# Fitting a nanobody to a lysine-rich helical surface

Lysine asks two things of a binding partner: its charged tip needs water or a polar group, while its long hydrocarbon stem suits nonpolar packing. On the BTB/POZ domain-containing protein KCTD21-like from Ptychodera flava, a largely helical site mixes lysines with leucines, isoleucines and glutamates. A nanobody must accommodate charge and grease side by side.

Target sequence: MEQKMKTTVGDMVRLDVGGKMYTTSLTTLTRYPDSMLGAMFSGRVPVLTDNNGTYLIDRDGELFRYVLNFLRTSQLCLPEEFIDYGLLICGADFYQLDALKEDVIQTLKYVKAEHKRQLLETTLTK

Starting nanobody: QVQLVESGGGLVQAGGSLRLSCAASRSISSFLFIGWYRQAPGKQRELVADILYDGSAEYADSVKGRFTIARDNAKNTAYLQMNSLKPEDTAVYYCNADTFRGVRDDLWGQGTQVTVSS

In silico complex, binder last:
Amino acid sequence: MEQKMKTTVGDMVRLDVGGKMYTTSLTTLTRYPDSMLGAMFSGRVPVLTDNNGTYLIDRDGELFRYVLNFLRTSQLCLPEEFIDYGLLICGADFYQLDALKEDVIQTLKYVKAEHKRQLLETTLTK
Amino acid sequence: QVQLVESGGGLVQAGGSLRLSCAASRSISSFLFIGWYRQAPGKQRELVADILYDGSAEYADSVKGRFTIARDNAKNTAYLQMNSLKPEDTAVYYCNADTFRGVRDDLWGQGTQVTVSS
């Protein structure tokens, strides 16, 4: 098993997103160079930090976990009972992550269709 | 409470056209989807067409090329233009809308009958 990952203190980034603390790598944050985060962490856009060097993002911190995990894996993974699709779509727009936005919409379309199929099948079997 | 009201159904000869309307009591710009299902006697309710908030549309294979869905946000109304109608299109047509809140926020109209005679 080989893992060639180089992580140093200088590569780690601390984020405060709406009061929720996150730590990740510069590599993760810049994976999508045309995103807002790609621009912020490539030095193309000014960024707010606190006195400890923590980057401040005034957005929904609870939903940021899904954004960050998408940046880590390029895959959208949502819990089975997830309901905040509209909020996550707004977040994906804010971060300029078109691939994430499209994945959230396609997931919602699939979940909606599956739910309706189950409802209609239950009605017919009664 | 949001209400959906269908209109435009009726009796038409095969090869004819109808336009269904679905009027919403609130702005349809807040809907993720608005569209149409249909149910023939003894059959499951099936998707006919829907249109996303961004204007992209999806159609059942059986109606592609014959039916067109559109939305008019200013009038809070979705339309289903049905051309080249066949007796197999005979069904009750239901307007359906979903919001961005997820799968459990489904809205349905009461249905409008479409009957296509040969």

Numbering is sequential along each chain and follows no antibody scheme. All complexes here are modeled, and the outcomes are predictions drawn from them, not measurements. Each variant is built on the best design so far, called the reference, and compared with it.

## The CDR2 and CDR3 loops

Mutating the binder's Tyr53 to Phe and Phe100 to Leu leaves the prediction about level with the starting design. Position 53 trades a glancing contact with target Lys101 for packing against Ile89 and Cys90. Position 100 loses its packing and backbone hydrogen bond with target Gly86. Gain and loss may cancel, and the starting design remains the reference.

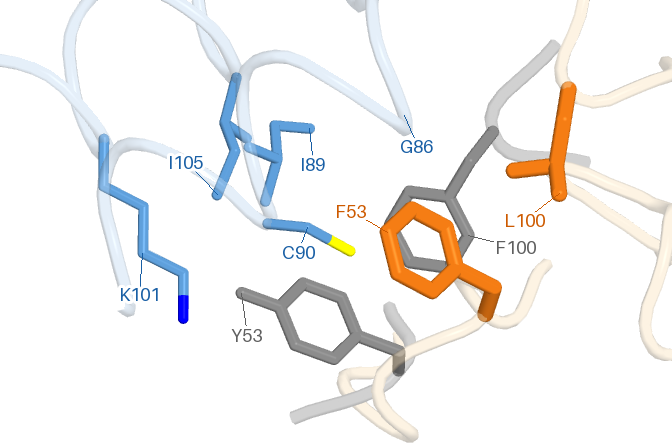
Tyr53 to Phe and Phe100 to Leu, with old side chains in gray, new ones in orange, and target residues including Gly86, Ile89 and Cys90 in blue. Only one of the repeated predictions is pictured each time, with dashes for its possible hydrogen bonds; the text goes by what most predictions agree on, which may be fewer bonds.

Arg101 to Ser with Val103 to Ala, both in CDR3, comes out far ahead in the prediction. The arginine only grazes target Ile83, and the valine rests against Val111, Lys112 and His115. Their replacements each make a backbone hydrogen bond to Lys112. Binder Arg104 also gains contacts with target His115 and Gln118, and binder Trp108 with Leu119, although Lys112 loses its packing with binder Phe33 and its salt bridge to Asp98.

Smaller side chains plausibly let the loop's backbone settle around the lysine, though neither mutation can be credited alone. This becomes the reference.

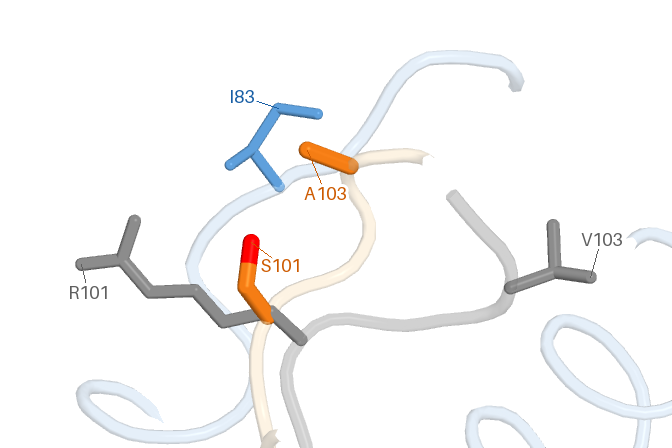
Arg101 to Ser and Val103 to Ala near target Ile83, with the old binder laid onto the new pose.

With Asp98 to Gln and Thr99 to Asp, the binder ranks far worse. Asp98 lies against target Lys112 and forms a salt bridge with Lys116, whereas Thr99 only brushes the target. The variant sits in a different pose, with Gln98 skimming target Ile83 and Asp99 finding no lasting partner. Moving the negative charge along by one residue apparently cannot replace the original pairing.

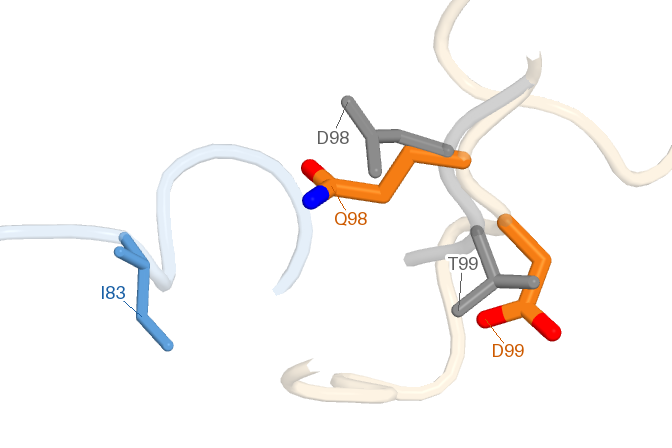
Asp98 to Gln and Thr99 to Asp near target Ile83, with the old binder laid onto the new pose.

A variant carrying Ser101 to Trp and Ala103 to Asn scores far below the reference. Both original residues make backbone hydrogen bonds to target Lys112. Larger side chains may crowd that arrangement, but the variant cannot be placed reliably enough to tell.

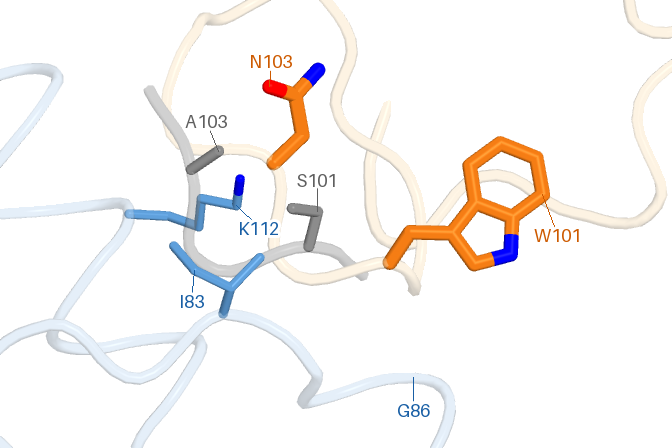
Ser101 to Trp and Ala103 to Asn, overlaid on the reference pose beside target Ile83, Gly86 and Lys112.

In CDR2, Leu52 to Ile is computed to be strongly unfavorable. Leucine nestles against target Lys109, while isoleucine makes only slight contact with Ile105 and Lys109. The hydrogen bond from binder Ala103 to target Lys112 also disappears. Since these side chains are isomers, shape is the likely cause: isoleucine branches closer to the backbone and fills space differently.

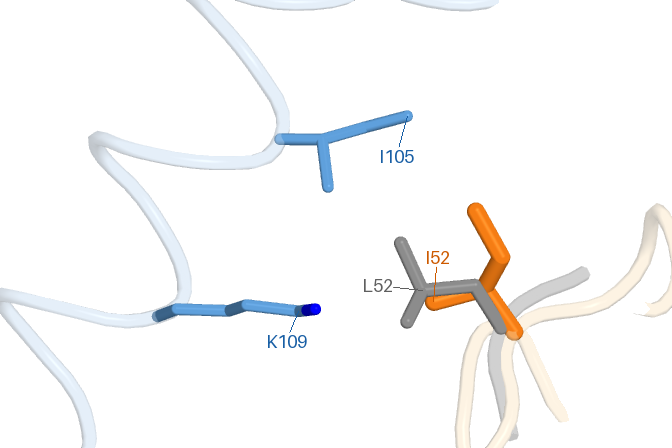
Leu52 to Ile beside target Ile105 and Lys109, with the old binder laid onto the new pose.

Changing the neighboring Tyr53 to Leu gives a nanobody predicted to bind far worse. In the reference, the tyrosine leans on target Ile105; with leucine, no dependable pose emerges. Hydrophobicity alone seems insufficient here, and the broad aromatic ring may matter.

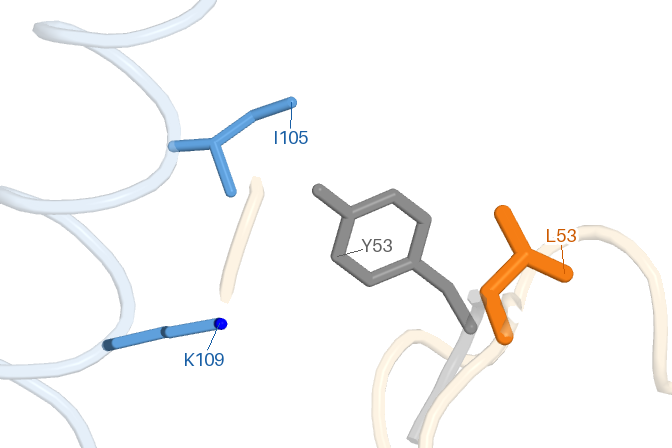
Tyr53 to Leu, overlaid on the reference pose beside target Ile105 and Lys109.

## CDR3 between the target's loop and helix

The binder mutation Asp98 to Glu falls far behind in the prediction. Glutamate retains the charge that pairs with target Lys116 but adds a methylene group, and the resulting complex is uncertain. This suggests that reach matters as well as charge where the aspartate lies against target Lys112.

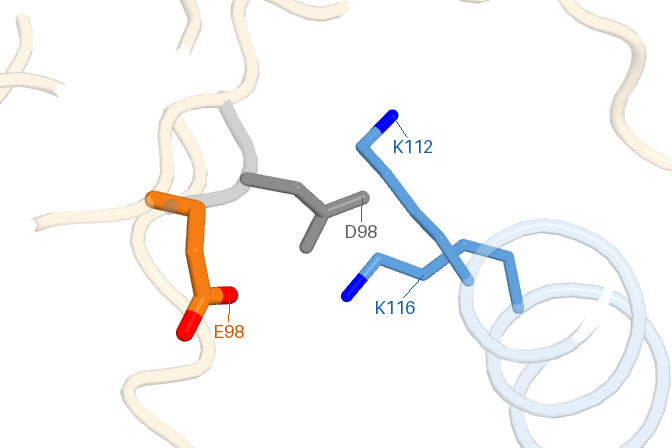
Asp98 to Glu with target Lys112 and Lys116.

Gly102 to Asp together with Arg104 to Lys ranks far worse than the reference. Binder Gly102 bonds backbone to backbone with target Ile83, while Arg104 rests on His115 and hydrogen-bonds to Gln118. The variant has no trustworthy pose. Losing glycine's conformational freedom or arginine's flat guanidinium group could be responsible.

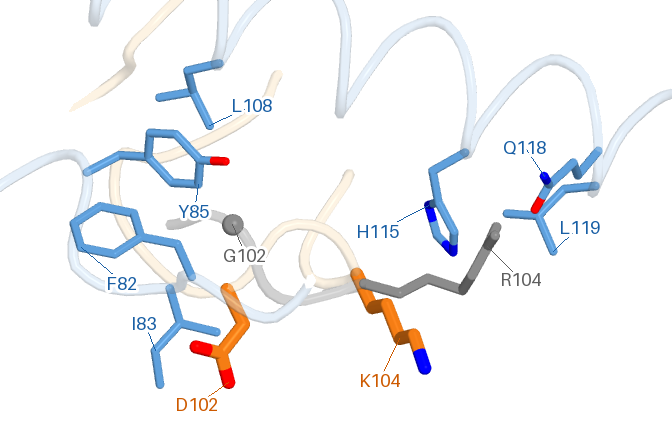
Gly102 to Asp and Arg104 to Lys among target residues including Ile83, His115 and Gln118.

Pairing Ser101 to Phe with Ala103 to Tyr is computed to be highly unfavorable. The rings do find partners: Phe101 meets target Gly86, and Tyr103 meets Ile83, Tyr85 and Val111. However, the backbone hydrogen bonds from these positions to Lys112 vanish, as do the bonds from binder Gly102 to Ile83 and Arg104 to Gln118, and Trp108's packing on target Leu119. The new packing appears to be poor compensation for this network.

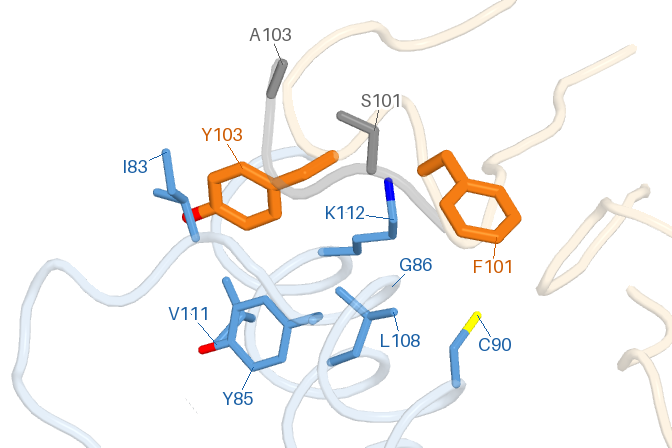
Ser101 to Phe and Ala103 to Tyr near target Ile83, Tyr85, Gly86 and Val111, with the old binder laid onto the new pose.

Arg104 to Pro, on its own, scores above the reference. Proline keeps the packing against target His115 and gives up the hydrogen bond to Gln118, so contacts alone do not explain the gain. Its ring may steady the loop, or removing a positive charge may help near the target's lysines. The variant takes over as the reference.

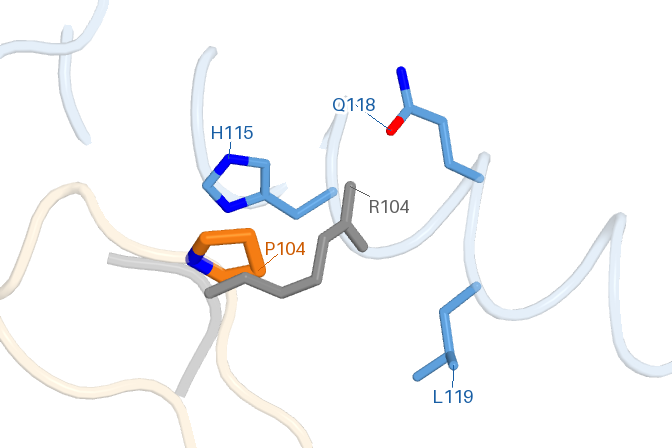
Arg104 to Pro with target His115, Gln118 and Leu119.

Mutating Ser101 to Arg and Pro104 to Leu puts the binder far behind in the prediction. Position 101 keeps its backbone hydrogen bond to target Lys112, and position 104 still meets His115; only binder Trp108's packing on Leu119 is lost. That hardly explains so large a drop, which might instead reflect added positive charge or a looser loop.

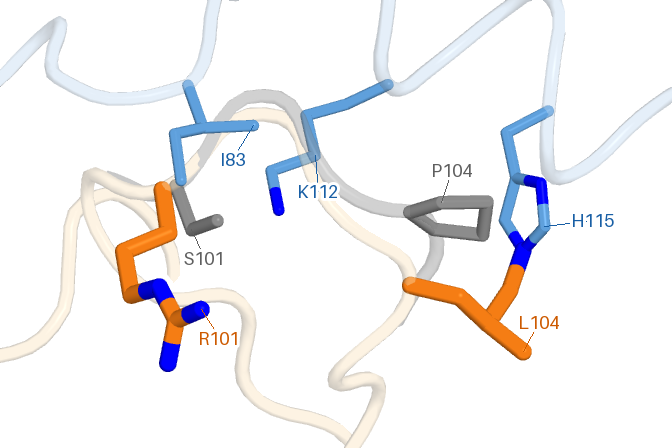
Ser101 to Arg and Pro104 to Leu with target Ile83, Lys112 and His115.

At the same positions, Ser101 to Asp with Pro104 to Tyr is predicted to bind far worse. The reference's contacts with target Lys112 and His115 cannot be followed into the variant, whose placement is unreliable. An acid near lysine sounds attractive, but its effect cannot be separated from that of replacing proline.

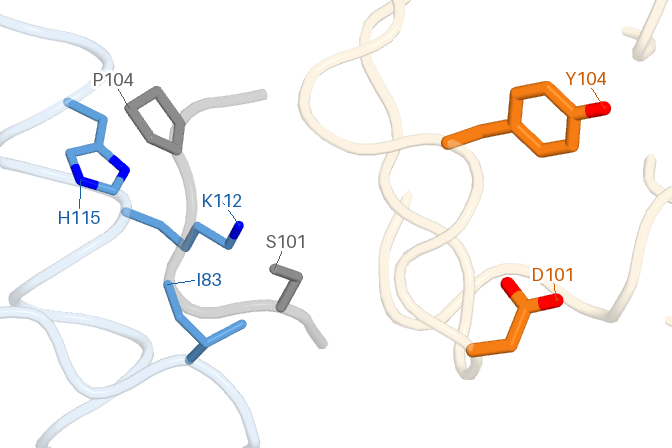
Ser101 to Asp and Pro104 to Tyr, overlaid on the reference pose beside target Ile83, Lys112 and His115.

## The charged stretch from target Glu102 to Lys116

Phe33 to Leu in CDR1, combined with Ser56 to Arg in CDR2, ranks better. Leucine preserves the phenylalanine's packing against target Lys109. Where Ser56 has no consistent partner, Arg56 reaches target Glu102 and forms a salt bridge. Binder Leu52 gains packing on Ile105, while Thr99 loses a backbone hydrogen bond to Lys112, and binder Phe100 and Trp108 lose packing on target Leu108 and Leu119, respectively.

The salt bridge is a plausible source of the gain, though the mutations are not tested separately. Both enter the reference.

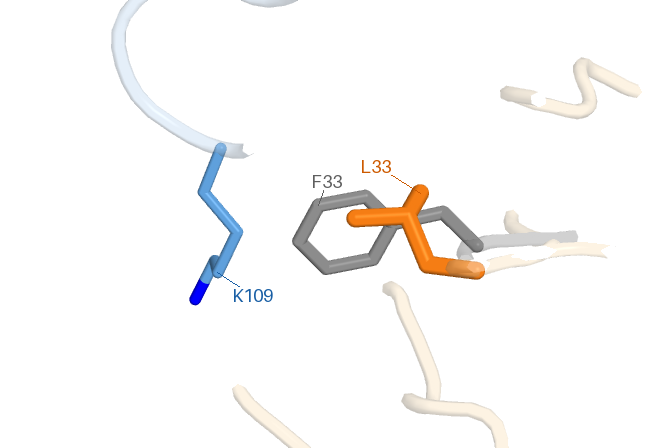
Phe33 to Leu beside target Lys109.

In CDR3, Thr99 to Ser plus Ser101 to Glu scores below this reference. Ser99 hydrogen-bonds to target Lys112, which the threonine only brushes, and Glu101 keeps the backbone bond to that lysine. Binder Tyr37 gains a hydrogen bond to Lys116, but Leu32 loses its packing on Lys109. The contacts give no clear explanation; glutamate may pay for shedding water without earning a salt bridge.

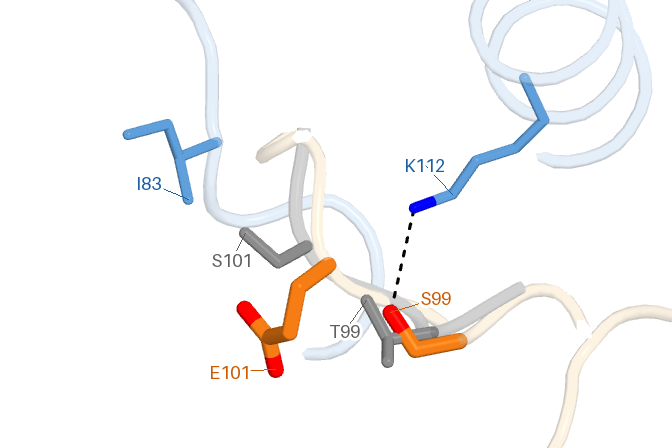
Thr99 to Ser and Ser101 to Glu with target Ile83 and Lys112.

Asp98 to Tyr alongside Ser101 to Phe comes out far behind in the prediction. The binder adopts another pose, with Tyr98 against target Leu108 and Phe101 lacking a steady contact. Losing both Asp98's salt bridge to Lys116 and Ser101's backbone bond to Lys112 probably unseats the loop.

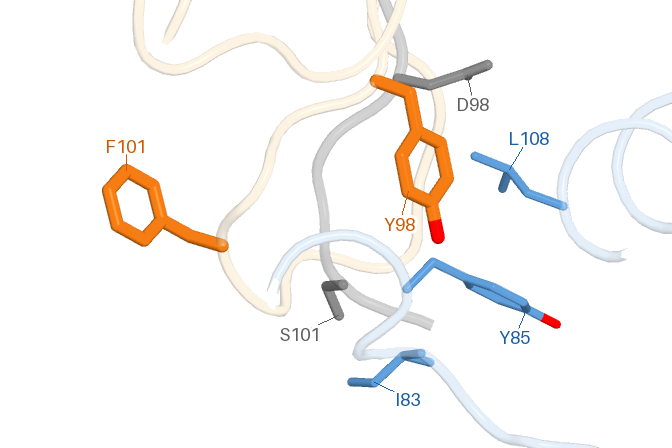
Asp98 to Tyr and Ser101 to Phe near target Ile83, Tyr85 and Leu108, with the old binder laid onto the new pose.

## The whole interface

The best design carries Phe33 to Leu, Ser56 to Arg, Arg101 to Ser, Val103 to Ala and Arg104 to Pro. It is predicted to bind far better than the starting nanobody, and its interface is modeled with confidence.

Final nanobody: QVQLVESGGGLVQAGGSLRLSCAASRSISSFLLIGWYRQAPGKQRELVADILYDGRAEYADSVKGRFTIARDNAKNTAYLQMNSLKPEDTAVYYCNADTFSGAPDDLWGQGTQVTVSS

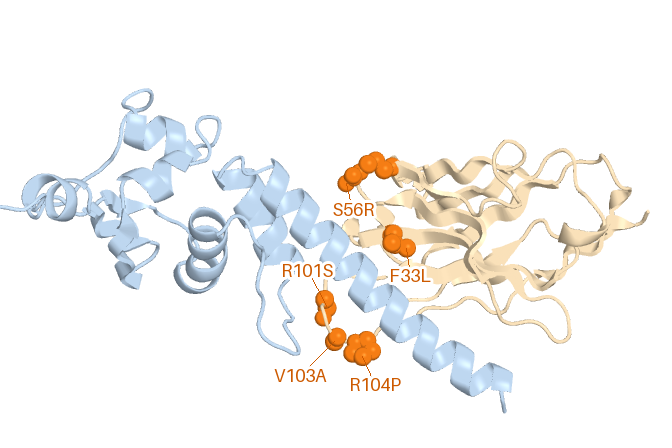
The final complex, with the target in pale blue, the binder in pale orange and side chains that differ from the start as orange spheres.

The predictions favor a CDR3 that surrounds the target's lysines with short acids and backbone hydrogen bonds. Binder Asp98 pairs with Lys116, supported by Asn96, and binder Asp105 pairs with Lys112. Small residues at binder positions 101 and 103 suit backbone bonding to Lys112, while Phe100 and Gly102 bond to the target backbone at Gly86 and Ile83. Proline is favored at 104, against target His115.

Around target Ile105, Leu108 and Lys109, the favored binder offers leucines at 32, 33 and 52 and an aromatic ring at 53. Its Arg56 and Glu58 complement target Glu102 and Lys109. Framework residues Tyr37 and Trp108 cover target Lys116, and Arg45 and Gln44 extend the packing to Leu120 and Leu124.

The predictions disfavor lengthening or moving the acid at binder position 98, shifting the branch at 52, and replacing the ring at 53 with leucine. They also argue against adding bulk or charge across 101 to 103, although that evidence comes entirely from paired mutations.